# Mutations in a nanobody directed at a DUF2188 domain-containing protein

The surface covered by the nanobody (VHH) combined a largely hydrophobic helix face, a short strand and charged loops of the target, a DUF2188 domain-containing protein. All structures and changes in binding described here were computed, and none was measured.

Target sequence: MLIRLQCEQRQWRVLHPDRPEPIEFRDGARAYDFAEALARLHFVDTGQRAAVRVEASGAYVEAVSYG

Starting nanobody: QVQLVESGGGLVQAGGSLRLSCAASGRRLIFYVVGWFRQAQGKEREFVATIEVLGGTTYYTNSVKGRFTISRDDATNTVYLQMNSLKPEDTAIYYCAAADASDDTDYDDPDNYDYWGQGTQVTVSS

Folding the sequences together gives this model.
Amino acid sequence: MLIRLQCEQRQWRVLHPDRPEPIEFRDGARAYDFAEALARLHFVDTGQRAAVRVEASGAYVEAVSYG
Amino acid sequence: QVQLVESGGGLVQAGGSLRLSCAASGRRLIFYVVGWFRQAQGKEREFVATIEVLGGTTYYTNSVKGRFTISRDDATNTVYLQMNSLKPEDTAIYYCAAADASDDTDYDDPDNYDYWGQGTQVTVSS
């Protein structure tokens, strides 16, 4: 499970594979907390690995993973 | 589209407890802010409690603080309202409502909620 966190034009977007629409936040810390909670929940519920990827300008970093 | 169904209402004596359930289908509630609102006969619908998306917090109207607790169970796609120390003035139809996740919304305003259940009656007798 990969949760993608993007920032574009001072708007943060959380992309979850099971939801077609992005979830938008103005505060990056709140967006990160939500993305982290989604990844943690997926691991707790399913036992499958989950991670948060922060994406910017064609680059990315894996910020946290569970499993 | 998410569909919401409330349950757990009924008649209870003052001082008693009830737990309301808001079961969702169609979409996972983990992507939504969920609120409870109530409407007493002849009154406008009023805010009771809200739970933010995962990792967020809870908010309560002043008259229910310390007595009511909102919680979520993401495994069953359900949000609860535990109502303790019930009073006759808590008598109302209780509605569950959902809004897309956001940090830029006033969640005590019913106009910010896009999805609503049909309501469940709570009647508190003296």

Numbering is sequential along each chain rather than by an antibody scheme. Initially, binder Ile30, Phe31, Val53 and Leu54 covered the helix at target Phe34, Ala37, Leu38 and Leu41, while binder Arg27, Glu52, Asp100 and Asp104 formed salt bridges with target Glu21, Arg30, Arg19 and Arg26, respectively. Each variant carried binder mutations made on the incumbent, the best design so far, and was compared with it.

## 1. Asn112Asp

Asn112, in CDR3, had no persistent contact with the target. Its mutation to aspartate was predicted to be harmful, and the starting design remained the incumbent. The variant could not be placed reliably on the target, which the contacts did not explain.

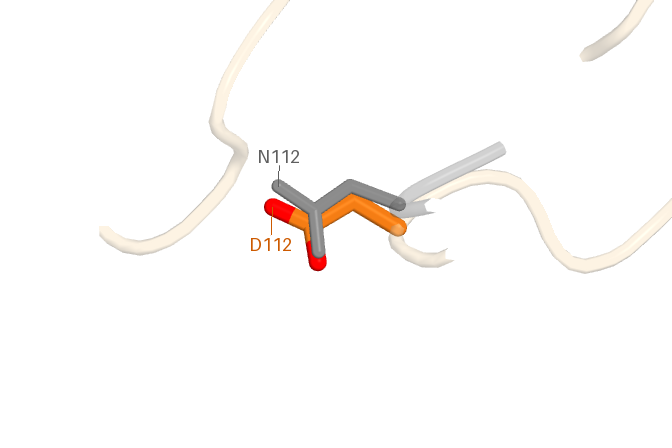
Asn112Asp, with no target residue near enough to draw; close-ups show the old side chain in gray, the new one in orange and target residues in blue. Only one of the repeated predictions is pictured each time, with dashes for its possible hydrogen bonds; the description keeps to bonds found in a majority of the models.

## 2. Ser102Gly/Thr105Ile/Tyr107Glu

Of these CDR3 residues, Ser102 grazed target Glu24 and Phe25, whereas Thr105 and Tyr107 made no lasting contact. Predicted binding was improved, and all three mutations were carried forward.

Gly102 formed a backbone hydrogen bond to target Arg30, while Ile105 and Glu107 stayed out of steady contact. Binder Glu52 lost its salt bridge to Arg30, and binder Asp103 lost both a backbone hydrogen bond and a like-charge approach to target Asp27. Glycine may have let the loop settle against Arg30, although the mutations could not be credited separately.

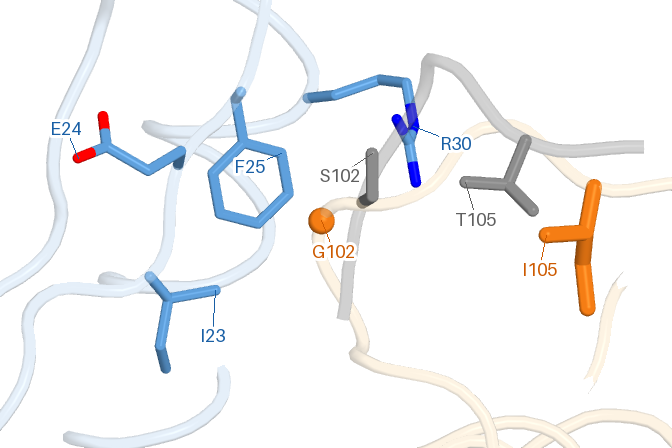
Ser102Gly and Thr105Ile with target Ile23, Glu24, Phe25 and Arg30.

## 3. Ile30Arg

Ile30, in CDR1, lightly touched target Phe34 and Leu38. The arginine variant was expected to be a much weaker binder and was discarded. No dependable binding mode emerged, probably because a long, charged side chain suited the hydrophobic helix face poorly.

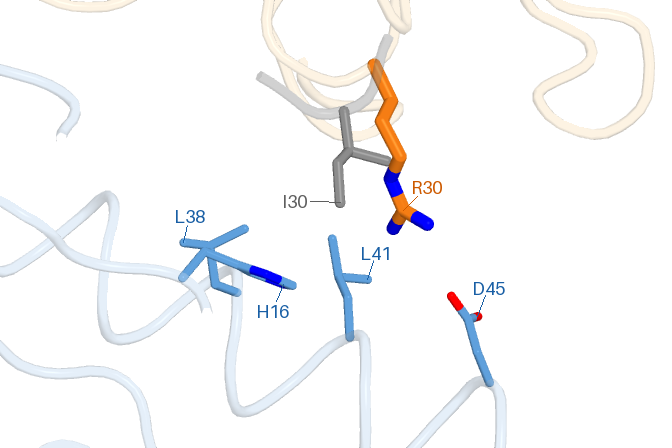
Ile30Arg with target His16, Leu38, Leu41 and Asp45.

## 4. Gly102Val

Gly102 held the backbone hydrogen bond to target Arg30. Valine here was predicted to be strongly deleterious and was not retained. The model no longer settled on a binding orientation. A branched side chain may have crowded the target or restricted the backbone shape needed for that bond.

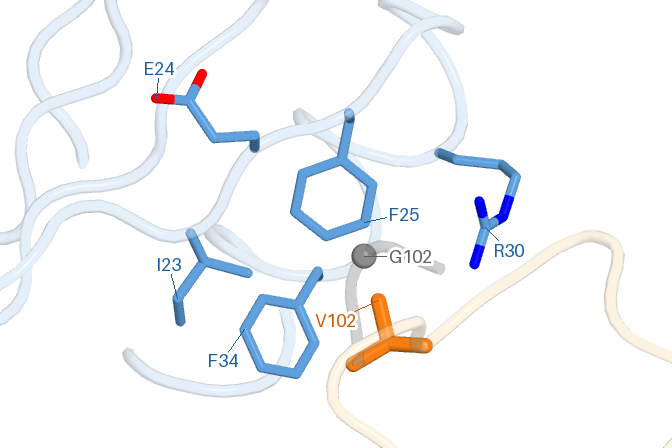
Gly102Val laid onto the incumbent's pose, with target Ile23, Glu24, Phe25, Arg30 and Phe34.

## 5. Ile30Tyr/Asp100Pro/Gly102Thr

Ile30 brushed target Phe34 and Leu38, Asp100 in CDR3 formed a salt bridge with target Arg19, and Gly102 bonded to target Arg30. Together these mutations greatly reduced predicted binding, so the incumbent stood. The complex was too uncertain to assign contacts. Proline removed a pairing charge, threonine added branching and tyrosine added bulk, and any of these could have been responsible.

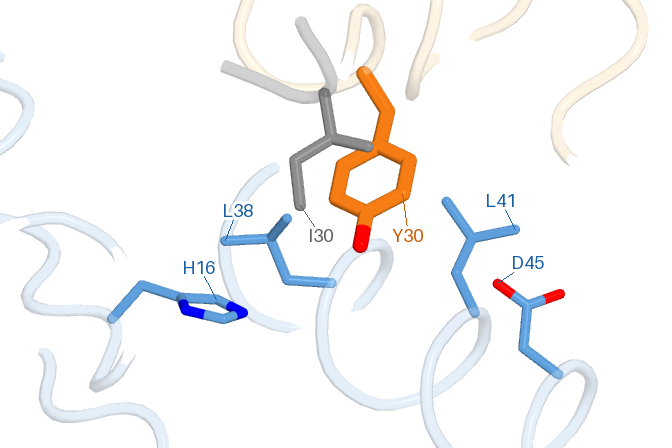
Ile30Tyr with target His16, Leu38, Leu41 and Asp45.

## 6. Arg28Ser

Arg28, in CDR1, had no stable target contact in the incumbent. Serine was predicted to be harmful and was rejected. It made no steady contact either, but nearby binder Phe31 lost its packing against target Ile23 and Leu38. Arginine may have helped position CDR1, perhaps through attraction to target Asp18.

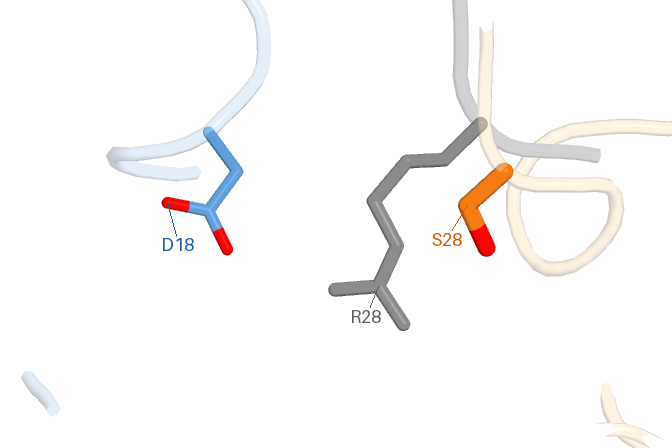
Arg28Ser with target Asp18.

## 7. Gly102Ser

This mutation restored the starting residue where glycine hydrogen-bonded to target Arg30. A much weaker binder was expected, and glycine was kept. The variant had no reliable placement. Serine had been accommodated in the starting design, so the need for glycine seemed to depend on the loop also carrying Ile105 and Glu107.

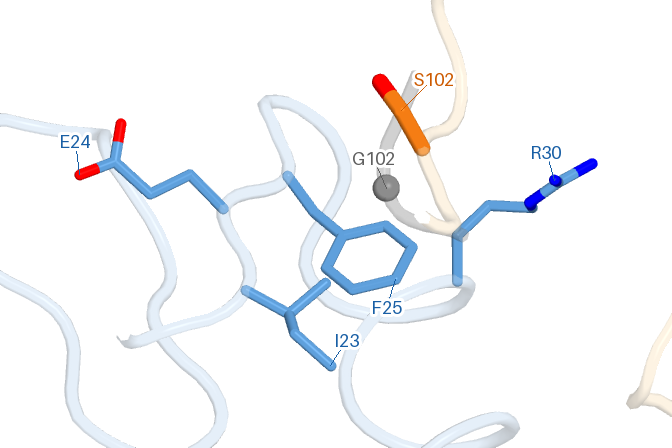
Gly102Ser with target Ile23, Glu24, Phe25 and Arg30.

## 8. Asn112Asp

Asn112 still lacked a persistent target contact, now within the mutated CDR3. In this background aspartate was predicted to be beneficial, and the variant became the incumbent.

Asp112 made no steady contact itself. Binder Phe31 gained packing against target Phe34, while binder Leu54 lost contact with target Leu38. The contrast with variant 1 suggested an indirect effect that depended on the rest of CDR3.

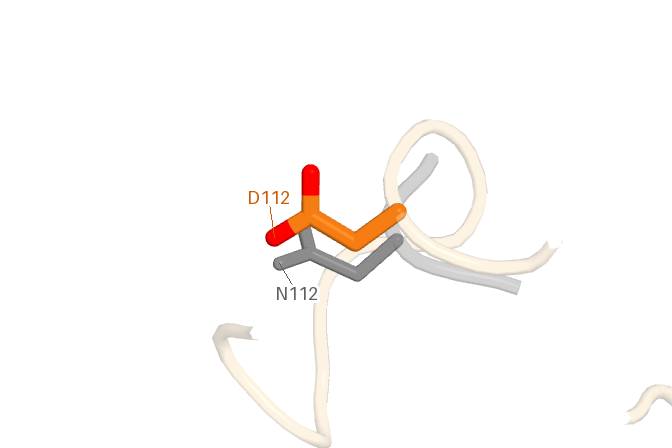
Asn112Asp, with no target residue near enough to draw.

## 9. Asp104Gly

Asp104, in CDR3, now formed a salt bridge with target Arg30. Predicted binding was sharply reduced by glycine, which was not adopted.

Gly104 only skimmed target Arg26, and binder Asp103 engaged target Phe25 and the Arg26 backbone. In CDR1, Arg27 left target Pro20 and approached the like-charged target Arg19, while Arg28 lost the packing and salt bridge it had by then acquired with target Asp18. The carboxylate of Asp104 therefore appeared to anchor the arrangement of both loops.

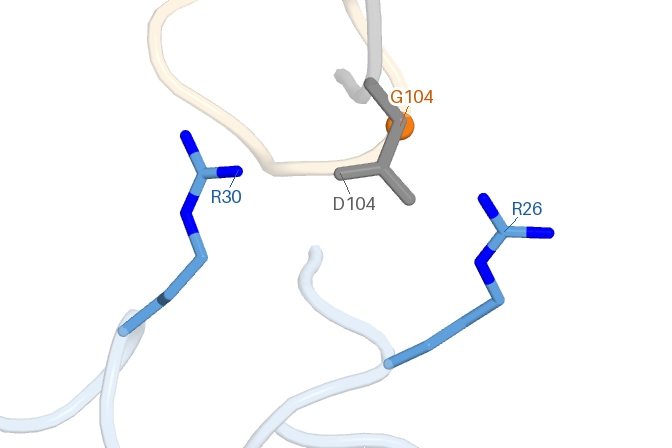
Asp104Gly with target Arg26 and Arg30.

## 10. Gly102His

Histidine replaced the glycine whose backbone bonded to target Arg30. The mutation was predicted to be very harmful, leaving the incumbent in place. No credible complex was obtained, consistent with a loop that had little room for a side chain here.

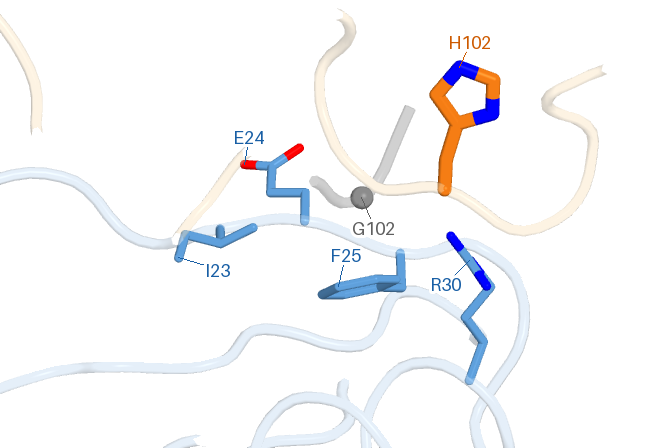
Gly102His with target Ile23, Glu24, Phe25 and Arg30.

## 11. Tyr32Gln

Tyr32, in CDR1, made marginal contact with target Arg19 and Glu21. The glutamine variant was expected to be a far weaker binder and was dropped. Its position on the target was unresolved. Such light contacts hardly explained the loss, and the aromatic ring may instead have supported the binder's own loops.

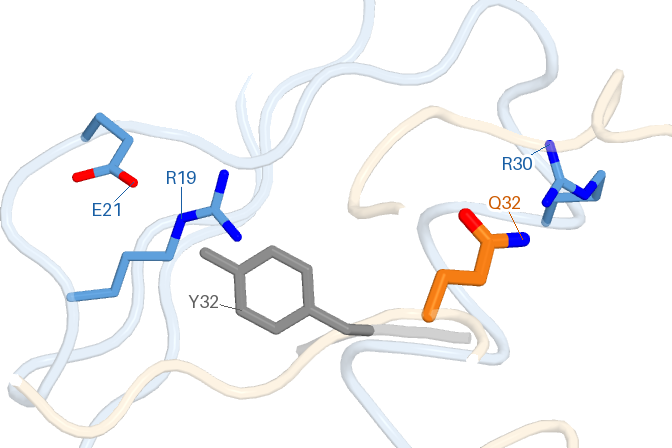
Tyr32Gln laid onto the incumbent's pose, with target Arg19, Glu21 and Arg30.

## 12. Gly55Ser

Gly55, in CDR2, made no lasting contact with the target. Serine was predicted to be helpful and entered the incumbent.

Ser55 also stayed out of steady contact. However, binder Ile30 gained packing against target Leu41 and binder Leu54 regained target Leu38, while binder Val53 left target Phe34. A less flexible CDR2 may have seated these side chains better on the helix.

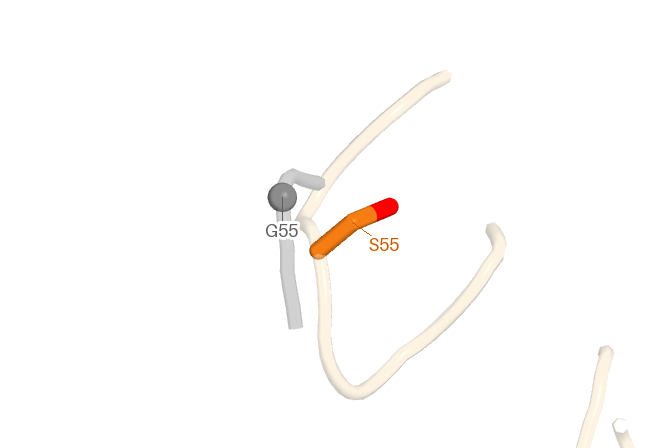
Gly55Ser, with no target residue near enough to draw.

## 13. Tyr32Val/Gly102His/Asp103Thr

Tyr32 grazed target Arg19 and Glu21, Gly102 bonded to target Arg30, and Asp103 in CDR3 lightly touched target Glu24 and Arg30. The combination was predicted to be severely deleterious and was set aside. No trustworthy pose was found. Gly102His alone had behaved similarly and could have accounted for this, leaving the other mutations' effects unknown.

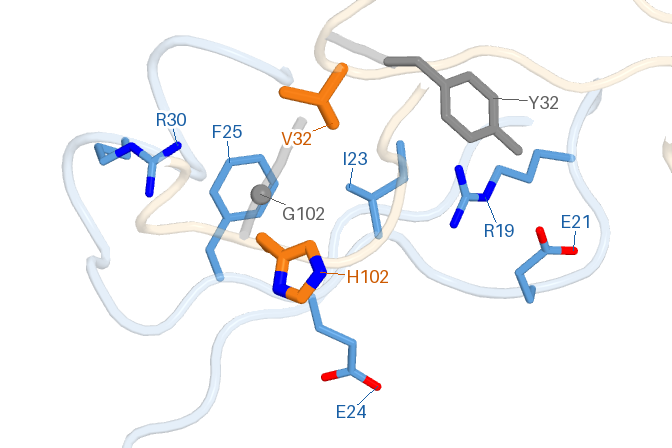
Gly102His and Tyr32Val laid onto the incumbent's pose, with target Arg19, Glu21, Ile23, Glu24, Phe25 and Arg30.

## 14. Asp103Gln

Asp103 lay at the fringe of target Glu24 and Arg30. With glutamine, predicted binding was essentially unchanged, and the incumbent kept aspartate. Gln103 made the same glancing contacts, suggesting that charge mattered little here, unlike at neighboring position 104.

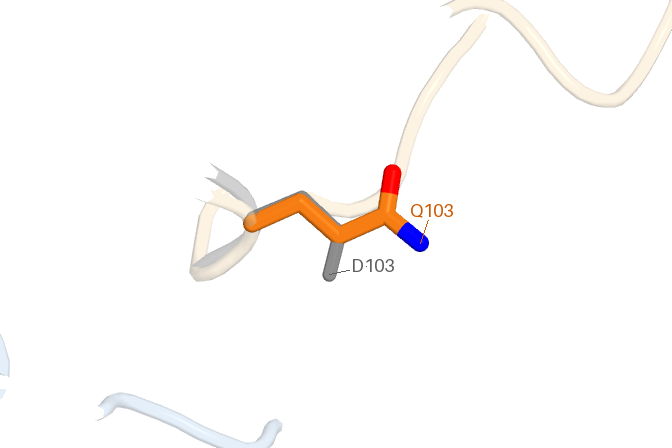
Asp103Gln, with no target residue near enough to draw.

## 15. Ile30Glu/Tyr32Lys/Gly102Met

Ile30 now rested against target Leu38 and Leu41, Tyr32 brushed target Arg19 and Glu21, and Gly102 bonded to target Arg30. Predicted binding was greatly reduced, and none of the mutations was retained. The variant could not be positioned with confidence. It put charge on the hydrophobic face, removed an aromatic ring and added a side chain at position 102, but these effects could not be separated.

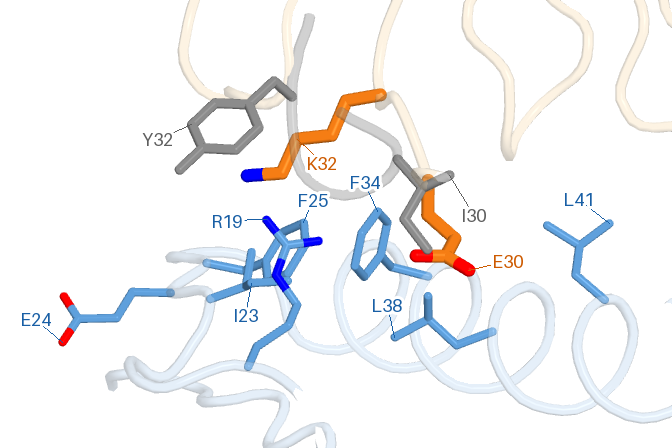
Ile30Glu and Tyr32Lys with target Arg19, Ile23, Glu24, Phe25, Phe34, Leu38 and Leu41.

## 16. Leu54Val

Leu54, in CDR2, lay against target Phe34, Ala37, Leu38 and Leu41. Valine was predicted to be about neutral, and leucine was retained. Val54 kept these contacts except Leu41, while binder Asp74 came near the like-charged target Asp45. A shorter hydrophobic side chain apparently covered enough of the helix.

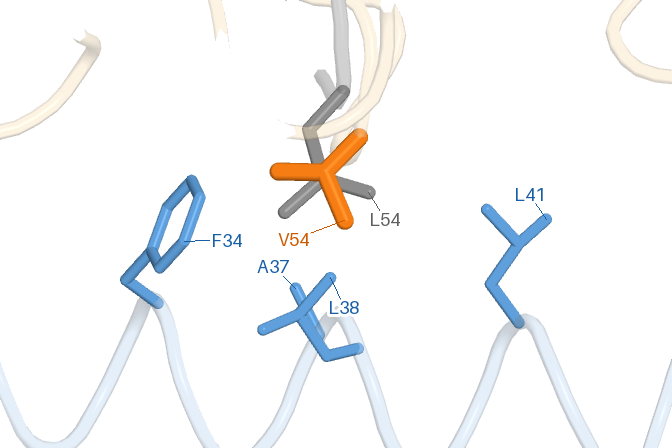
Leu54Val with target Phe34, Ala37, Leu38 and Leu41.

## Final design

The best design was variant 12, carrying Gly55Ser/Ser102Gly/Thr105Ile/Tyr107Glu/Asn112Asp. It was expected to be a much stronger binder than the starting nanobody, and its interface was modelled with confidence.

Final nanobody: QVQLVESGGGLVQAGGSLRLSCAASGRRLIFYVVGWFRQAQGKEREFVATIEVLSGTTYYTNSVKGRFTISRDDATNTVYLQMNSLKPEDTAIYYCAAADAGDDIDEDDPDDYDYWGQGTQVTVSS

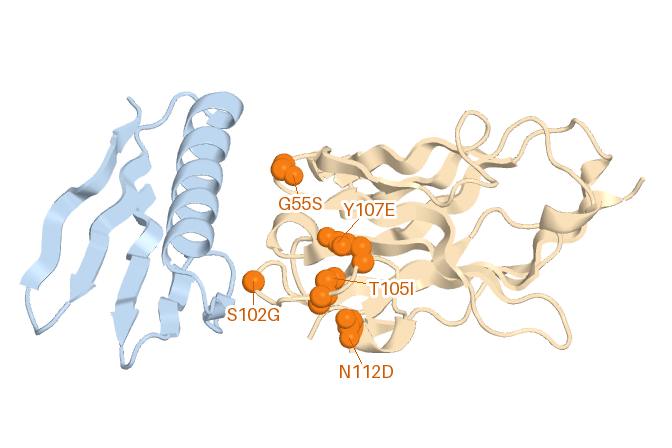
The final complex, with the target in pale blue, the binder in pale orange and side chains that differ from the start as orange spheres.

## What the predictions favored against this target

The predictions favored hydrophobic side chains at binder positions 30, 31 and 54, covering the target helix from Phe34 to Leu41. Binder Phe31 also reached target His16, Asp18, Arg19 and Ile23, and either leucine or valine served at position 54.

Target Arg30 was best met by an acidic side chain at binder position 104 and by backbone hydrogen bonds from binder Ala101 and Gly102. Complementary charges lined the target loop, with binder Arg27, Arg28 and Asp100 pairing with target Glu21, Asp18 and Arg19, respectively. Away from direct contact, the predictions favored binder Ser55 and, only in the mutated CDR3, Asp112.

They argued against any tested replacement of Gly102 in that CDR3, a charged residue at binder position 30, and loss of binder Arg28, Tyr32 or Asp104.